# Fitting a nanobody to a helix and strand surface

A surface that mixes exposed hydrocarbon with amides and charged groups poses a chemical problem: a binder must cover the greasy parts without stranding the polar ones away from water. Here that surface spans a helix, neighbouring strands and the C-terminal tail of a putative Se/S carrier protein-like domain-containing protein from Syntrophomonas.

Target sequence: MSNELLRSNNYALLTFASTSHALKAEKLLKSRQADFLVIPTLREISTSCGLSIKIAPANLLDYYNYLSGNKVLIEGTYQVAKEGKKNRVEQIQV

Starting nanobody: DVQLQASGGGSVQAGGSLRLSCVASQNIESLAFMGWYRQVPGSQRERVALISNGYAIYAGSVEGRFTISRDNAKNSIYLQMNNLKPEDSAVYYCRANGFGQYWGQGTQVTVSS

Structure prediction before any mutation:
């Protein structure tokens, strides 16, 4: 995990079909030493699971394909910008 | 906003090659991904290839015949299309995704038997 991701105001967020899928995603990303954070799903996003994975936007395609290829059910993908105390959230279709 | 200018289309016989180019109006390193889609009249646009941070994915129909690449210094992506088939004939659109979804105008590729 880099300090740059932790402090980023512009990031991608993955949501999952269940807590089981979120935990599988975490394990898989750890095993390849990916740069990610597990965070609570943003209030702006309607979701089945309250755990999400924060990543740099440039890594979205790689991590998405890796997780999907390992049968992780990703519910949604989003780009997020922090605008003061609020988040701008836009759904991405990969 | 990101402006995208696609070029490099044209007519070629089956088995031939073409190289498409797409130039972005600003730095592409901050984008989630860029890529190429194609559309024939009356159909939905279909994904051909996407690229981000040196990682690429492809539609199965282009089975190692197409290669997407990125040049950050030129704010550009490319699609090298080899062993072209008539089924590859379409308008090819460049796409960028970041904050917002952006499309180029398209460039026609026509492959004759």

All structures and binding changes come from computational prediction, not measurement. Numbering is sequential along each chain, rather than by an antibody scheme. Residues belong to the binder unless marked as the target's.

## S30D/Y55S/G98A/G100R

Problem: S30 has no stable contact, Y55 lies against target L61, D62 and N65, G98 grazes target Q79, and the G100 backbone hydrogen-bonds to target E90. What would you expect from S30D/Y55S/G98A/G100R?

Solution: Expect much weaker binding. The mutant cannot be placed reliably on the target, so no contacts single out a culprit.

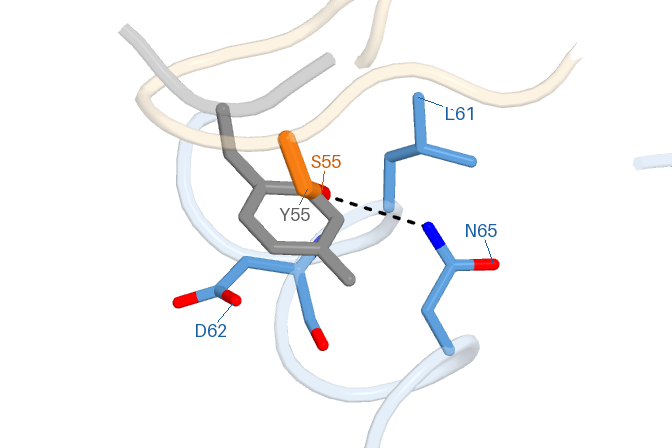
Y55S is shown with the old side chain gray, the new one orange, and target L61, D62 and N65 blue. Dashes in these pictures mark polar contacts in a single prediction; the description keeps to bonds found in a majority of the models.

## Y55S

Problem: Besides lying against the helix, Y55 in CDR2 hydrogen-bonds to target N65. Will Y55S alone let the binder engage more strongly?

Solution: No, less strongly, by prediction. Serine keeps that bond but loses the packing, and S52 loses its bond to the target A58 backbone. The ring's coverage of the helix probably matters.

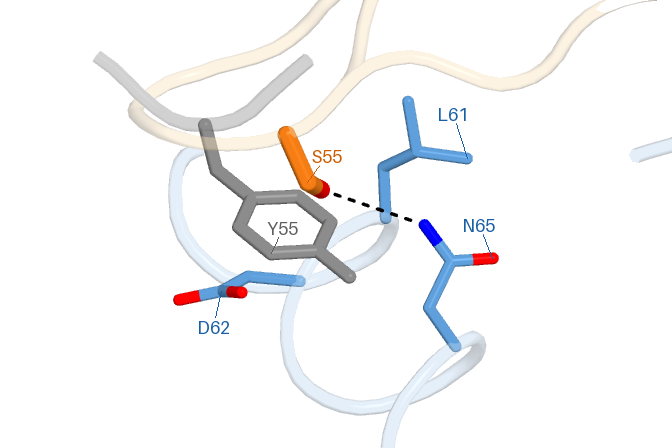
Y55S is shown with target L61, D62 and N65.

## E29L/Y55R/N97M

Problem: E29 has no stable contact, Y55 covers the helix, and N97 rests on target I92. Would E29L/Y55R/N97M be a stronger or weaker candidate?

Solution: Weaker, the prediction suggests. L29 stays unengaged and M97 still meets target I92. R55 forms a salt bridge with target D62 but sits near target R32, so repulsion and lost ring packing may outweigh the gain.

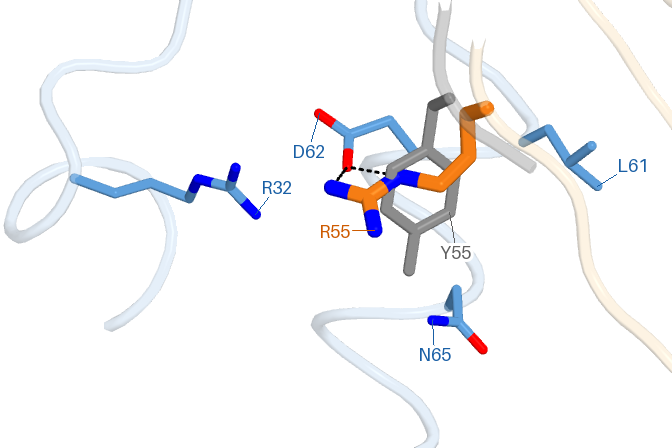
Y55R is shown with target R32, L61, D62 and N65.

## F33W/S52G/R95N/G100F

Problem: F33 contacts target L61, I92 and V94, while S52, R95 and G100 hydrogen-bond to target A58, Q93 and E90, respectively. Suppose F33W/S52G/R95N/G100F is introduced. What happens to binding?

Solution: Predicted binding decreases sharply, and no dependable pose emerges. Added bulk and lost hydrogen bonds could both contribute.

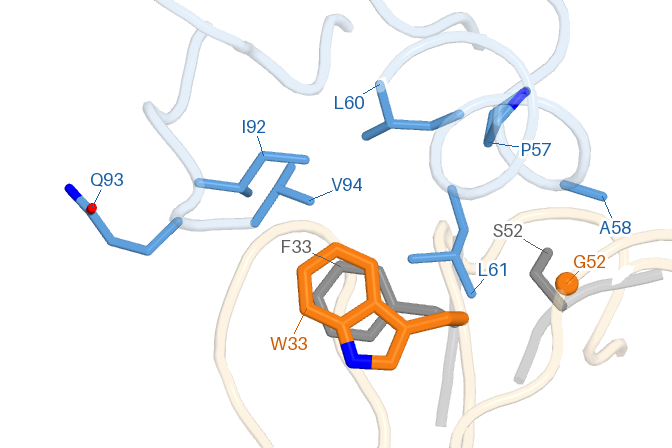
F33W/S52G is shown with target P57, A58, L60, L61, I92, Q93 and V94.

## N97V/G98Q/F99N/Q101R

Problem: In CDR3, N97 meets target I92, and F99 covers target Q79, V80, A81 and R88. G98 and Q101 graze target Q79 and E90, respectively. What would you expect from N97V/G98Q/F99N/Q101R?

Solution: Expect weaker binding, likely. V97 keeps its contact, Q98 and R101 hold none, and N99 only brushes target R88 and E90. Uncovering the strands is a plausible cause.

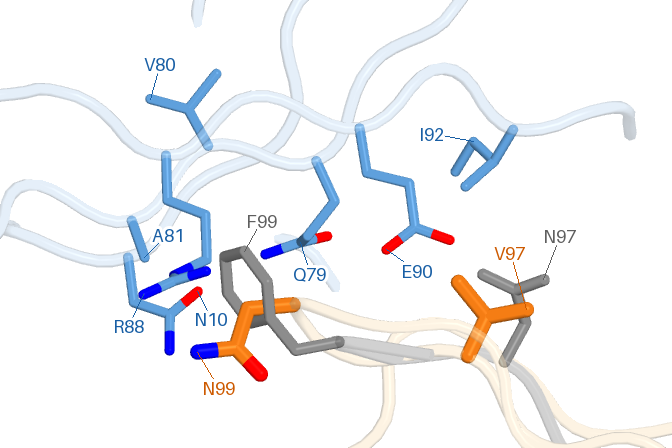
N97V/F99N is shown with target N10, Q79, V80, A81, R88, E90 and I92.

## A32P

Problem: A32 in CDR1 just reaches target P57, L60 and Q79. Will A32P let the binder engage more strongly?

Solution: No, about as strongly, by prediction, so alanine stays. Proline fits against target P57, Q79 and I92, but this extra contact brings no evident benefit.

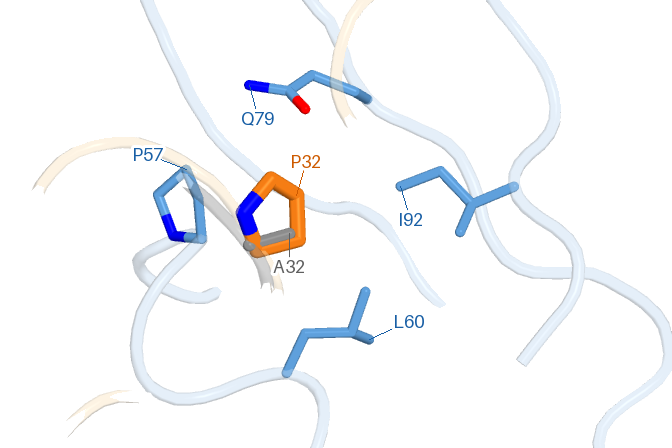
A32P is shown with target P57, L60, Q79 and I92.

## Y55K/R95N/G98N/F99D

Problem: Y55 covers the helix and F99 the strands, R95 bonds to the target Q93 backbone, and G98 grazes target Q79. Would Y55K/R95N/G98N/F99D be stronger or weaker?

Solution: Weaker, as modelled, and the pose moves. K55 forms a salt bridge with target D62, N95 disengages, N98 makes only glancing contact, and D99 makes a backbone hydrogen bond with target R88. These polar links apparently cannot replace the aromatic packing.

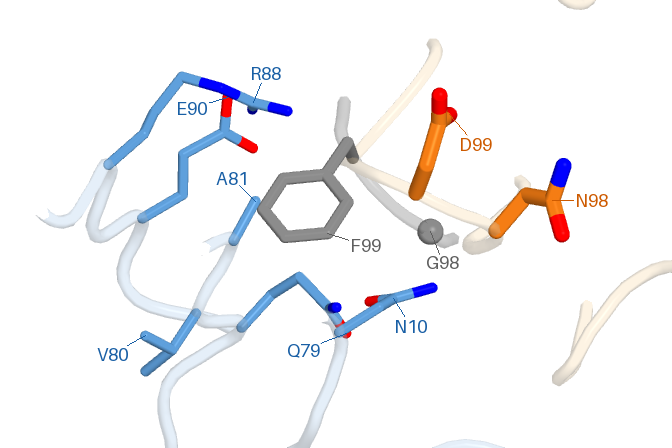
G98N/F99D is shown with target N10, Q79, V80, A81, R88 and E90.

## F33S/N53W/G98T/F99Q

Problem: F33 meets target L61, I92 and V94, and N53 rests on target A58 and bonds to target N59. G98 and F99 face the strands. What happens to binding with F33S/N53W/G98T/F99Q?

Solution: Computed binding falls steeply, leaving no trustworthy pose. Removing both phenylalanines probably sacrifices much of the hydrophobic contact.

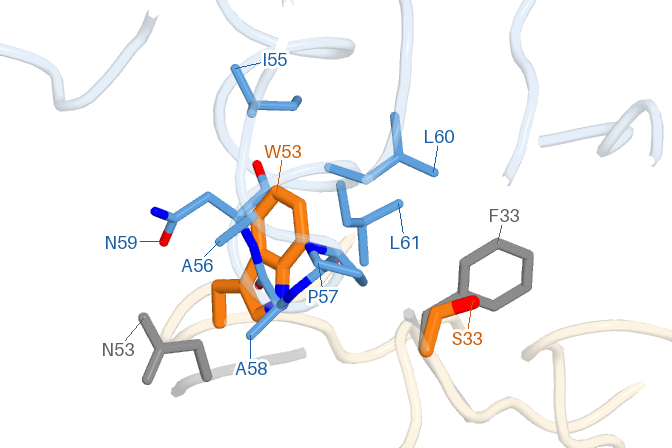
F33S/N53W is overlaid on the earlier pose, with target I55, A56, P57, A58, N59, L60 and L61.

## L50M/N53R/Y58L

Problem: In CDR2, L50 rests on target L61, N53 contacts target A58 and N59, and Y58 has no stable partner. What would you expect from L50M/N53R/Y58L?

Solution: Expect stronger binding, probably. This becomes the best design so far, and all three edits carry forward. M50 still meets target L61, R53 rests on target A58 without the bond to target N59, and L58 stays unengaged. These contacts do not explain the gain.

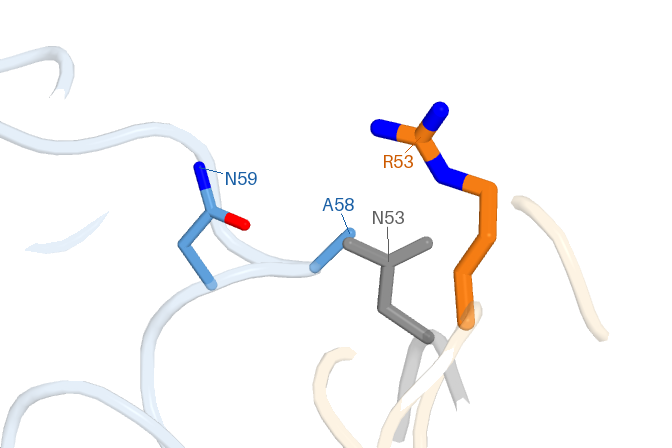
N53R is shown with target A58 and N59.

## I28L/E29D/A32N

Problem: I28 and E29 lack stable contacts, while A32 now rests on target P57. Will I28L/E29D/A32N engage more strongly than the best design so far?

Solution: No, predicted binding is about equal, and the mutant is not kept. L28 stays unengaged and D29 brushes target P57 and A58. N32 meets target L60 and I92 and hydrogen-bonds to target Q79, apparently without net benefit here.

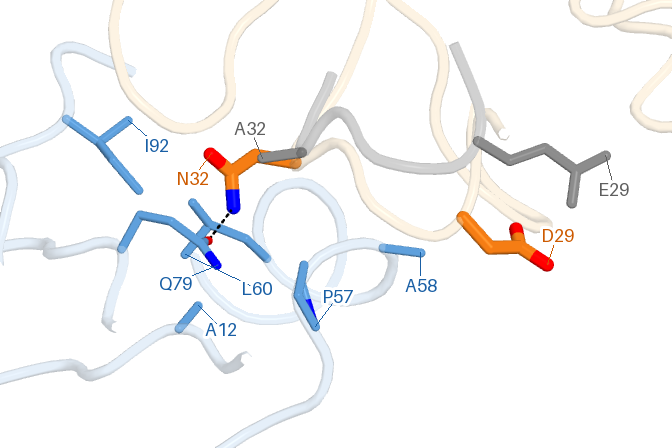
E29D/A32N is shown with target A12, P57, A58, L60, Q79 and I92.

## E29D/S30D/A32N/S52G

Problem: E29 is unengaged, S30 grazes target Q79, and A32 meets target P57. S52 touches target L61 and bonds to the target A58 backbone. Would E29D/S30D/A32N/S52G be stronger or weaker?

Solution: Stronger, the prediction suggests, and all four edits carry forward. D29 rests on target A58, D30 and G52 make light contacts, and N32 again engages target L60, I92 and Q79. The backbones of R53 and target A58 now hydrogen-bond, while R95 loses its bond. Since the previous mutant gains nothing with E29D/A32N, S30D or S52G may make the difference, perhaps with glycine letting CDR2 settle against the helix.

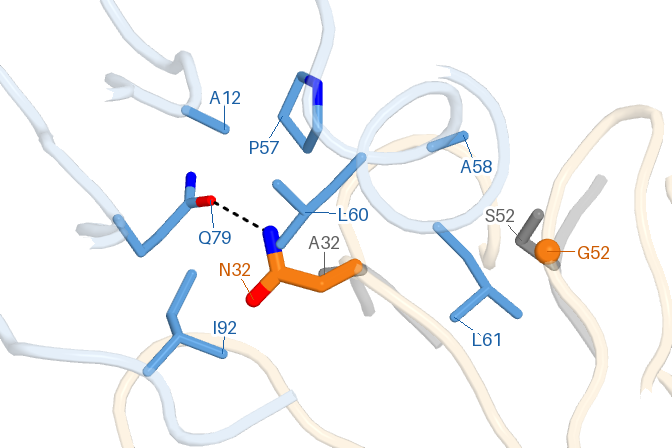
A32N/S52G is shown with target A12, P57, A58, L60, L61, Q79 and I92.

## M50Q/I57L/G98R

Problem: M50 rests on target L61, I57 skims target L61 and N65, and G98 grazes target Q79. What happens to binding with M50Q/I57L/G98R?

Solution: Predicted binding decreases, despite a new backbone bond between D29 and target A58. Q50 keeps its contact, L57 disengages, and R98 only brushes the strands. An amide against leucine, or a side chain at binder position 98, may be costly.

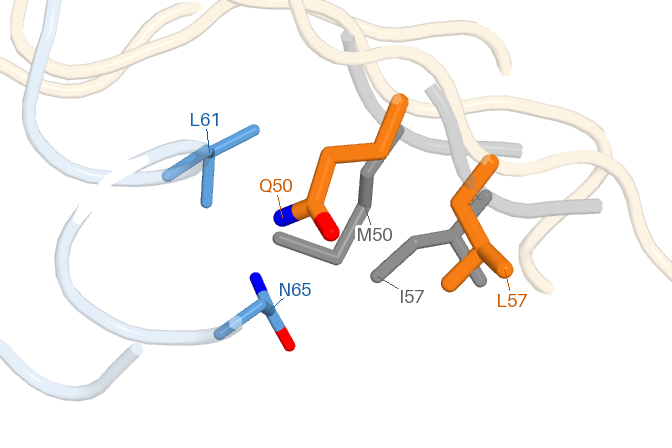
M50Q/I57L is shown with target L61 and N65.

## G98N

Problem: G98 scarcely reaches target Q79. What would you expect from G98N alone?

Solution: Expect far weaker binding. N98 touches just as lightly. Although I57 and R95 gain contacts, N32 leaves target L60 and I92, and R53 loses a bond it makes to target N59 in the best design so far. Glycine may permit a CDR3 shape that keeps the other loops seated.

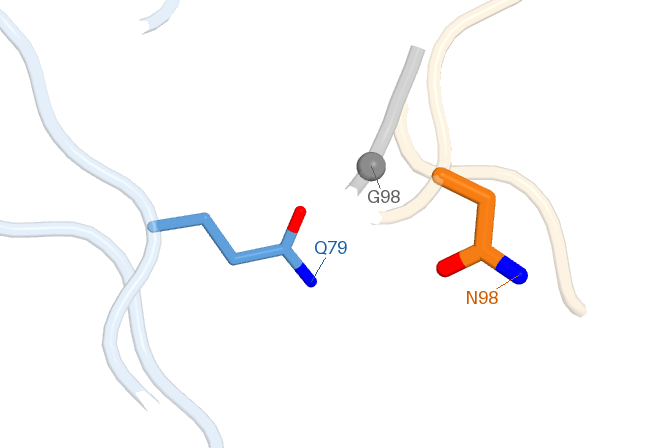
G98N is shown with target Q79.

## N97Q

Problem: N97 now only grazes target I92. Will N97Q let the binder engage more strongly?

Solution: Yes, more strongly, as modelled, and the edit carries forward. Q97 settles against target I92, and the backbones of L31 and target A58 form a hydrogen bond. The extra methylene probably supplies reach while preserving the amide.

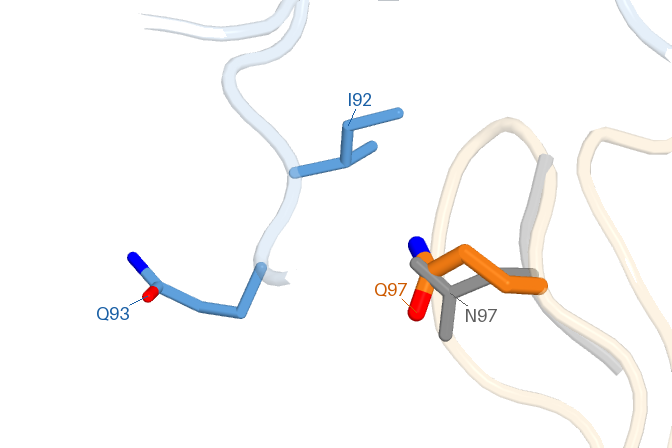
N97Q is shown with target I92 and Q93.

## F99Q

Problem: F99 lies across target Q79, V80, A81, R88 and E90. Would F99Q be a stronger or weaker candidate?

Solution: Far weaker, by prediction, with no reliable placement. A flexible amide probably cannot replace a flat ring that covers nonpolar residues and the hydrocarbon stems of polar ones.

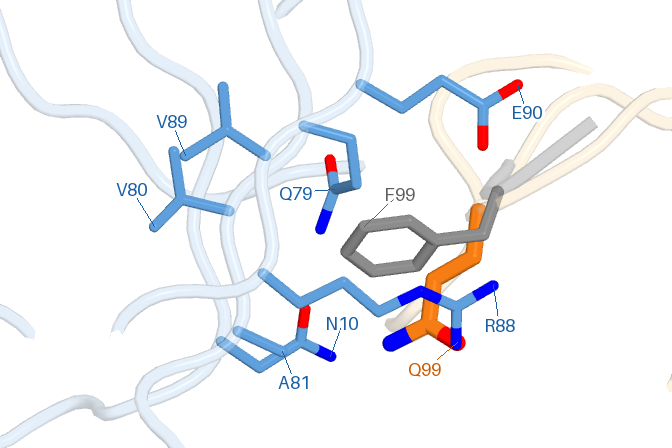
F99Q is overlaid on the earlier pose, with target N10, Q79, V80, A81, R88, V89 and E90.

## F99W

Problem: Suppose F99W puts a larger ring on the same strand patch. What happens to binding?

Solution: Computed binding decreases greatly. W99 reaches the same residues, but D29 and L31 lose their contacts with target A58, and N32 leaves target I92. The larger ring may lever CDR1 out of place.

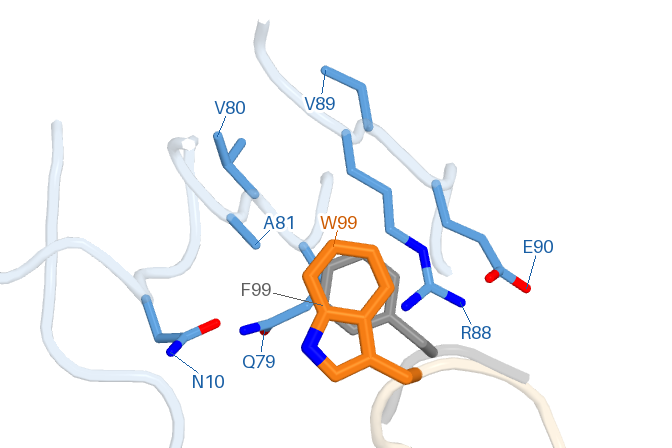
F99W is shown with target N10, Q79, V80, A81, R88, V89 and E90.

## D29G/D30T/Y55K

Problem: D29 rests on target A58, D30 now hydrogen-bonds to target N10, and Y55 covers the helix. What would you expect from D29G/D30T/Y55K?

Solution: Expect much weaker binding. All three replacements merely skim the target. I57 gains helix contacts, but L31 loses its backbone bond and N32 leaves target I92, suggesting that CDR1 loosens on top of the lost ring packing.

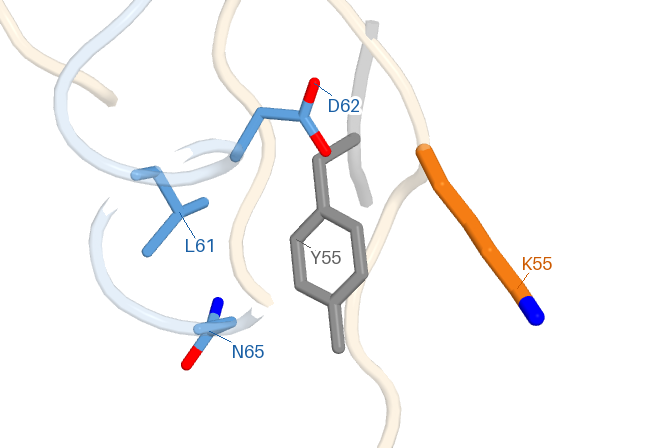
Y55K is shown with target L61, D62 and N65.

## N32L/Q97F/F99D

Problem: N32 engages target L60, I92 and Q79, Q97 meets target I92, and F99 covers the strands. Will N32L/Q97F/F99D let the binder engage more strongly?

Solution: No, far less strongly, by prediction, and the pose is uncertain. Leucine cannot make asparagine's side-chain hydrogen bond, and aspartate removes the ring and might repel target E90.

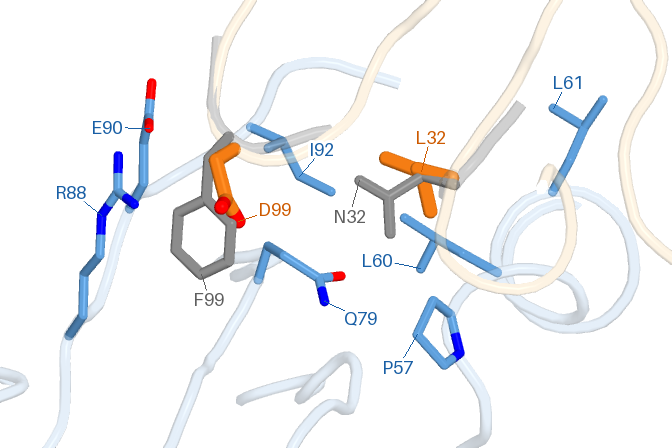
N32L/F99D is overlaid on the earlier pose, with target P57, L60, L61, Q79, R88, E90 and I92.

## D29I/D30H/I57T/F99V

Problem: D29 meets target A58, D30 bonds to target N10, I57 skims the helix, and F99 covers the strands. Would D29I/D30H/I57T/F99V be stronger or weaker?

Solution: Much weaker, as modelled. The binder shifts, I29 and T57 hold no contact, H30 brushes target A58, and V99 only grazes target N10. L31 and N32 lose their hydrogen bonds. Valine may be too short, though the other edits could share the blame.

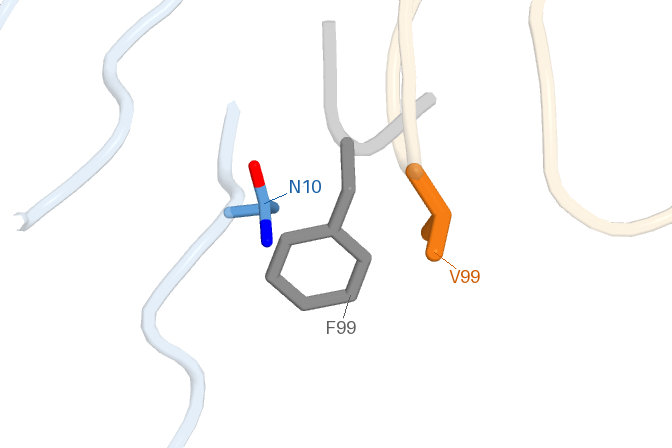
F99V is shown with target N10, the old binder overlaid on the new pose.

## What this target wants from a binder

The overall best design carries E29D/S30D/A32N/L50M/S52G/N53R/Y58L/N97Q. Its predicted binding is far better than that of the starting nanobody, and its interface is confidently modelled.

Final sequence: DVQLQASGGGSVQAGGSLRLSCVASQNIDDLNFMGWYRQVPGSQRERVAMIGRGYAILAGSVEGRFTISRDNAKNSIYLQMNNLKPEDSAVYYCRAQGFGQYWGQGTQVTVSS

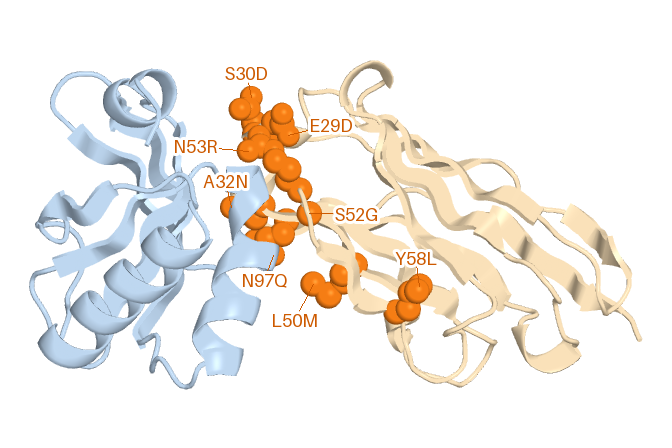
The final complex shows the target in pale blue and the binder in pale orange, with side chains that differ from the start as orange spheres.

The predictions favor two aromatic anchors: F99 across the strands at target Q79, V80, A81, R88 and E90, and Y55 along the helix at target L61, D62 and N65. They also favor glycine at binder position 98 and glutamine's reach from position 97 to target I92. Single edits support each of these choices.

Between the anchors, the favored design covers target L61 with nonpolar F33 and M50. D29 rests on target A58, whose backbone bonds to those of L31 and R53, with small G52 alongside. Polar D30, N32 and R53 hydrogen-bond to target N10, Q79 and N59, respectively. The edits among these arrive in groups, so their individual worth is uncertain.

The predictions disfavor trading either anchor for a polar or charged side chain, enlarging F99 to tryptophan, or replacing G98. They tend to favor a fit that keeps all three loops seated over one that simply adds a local contact.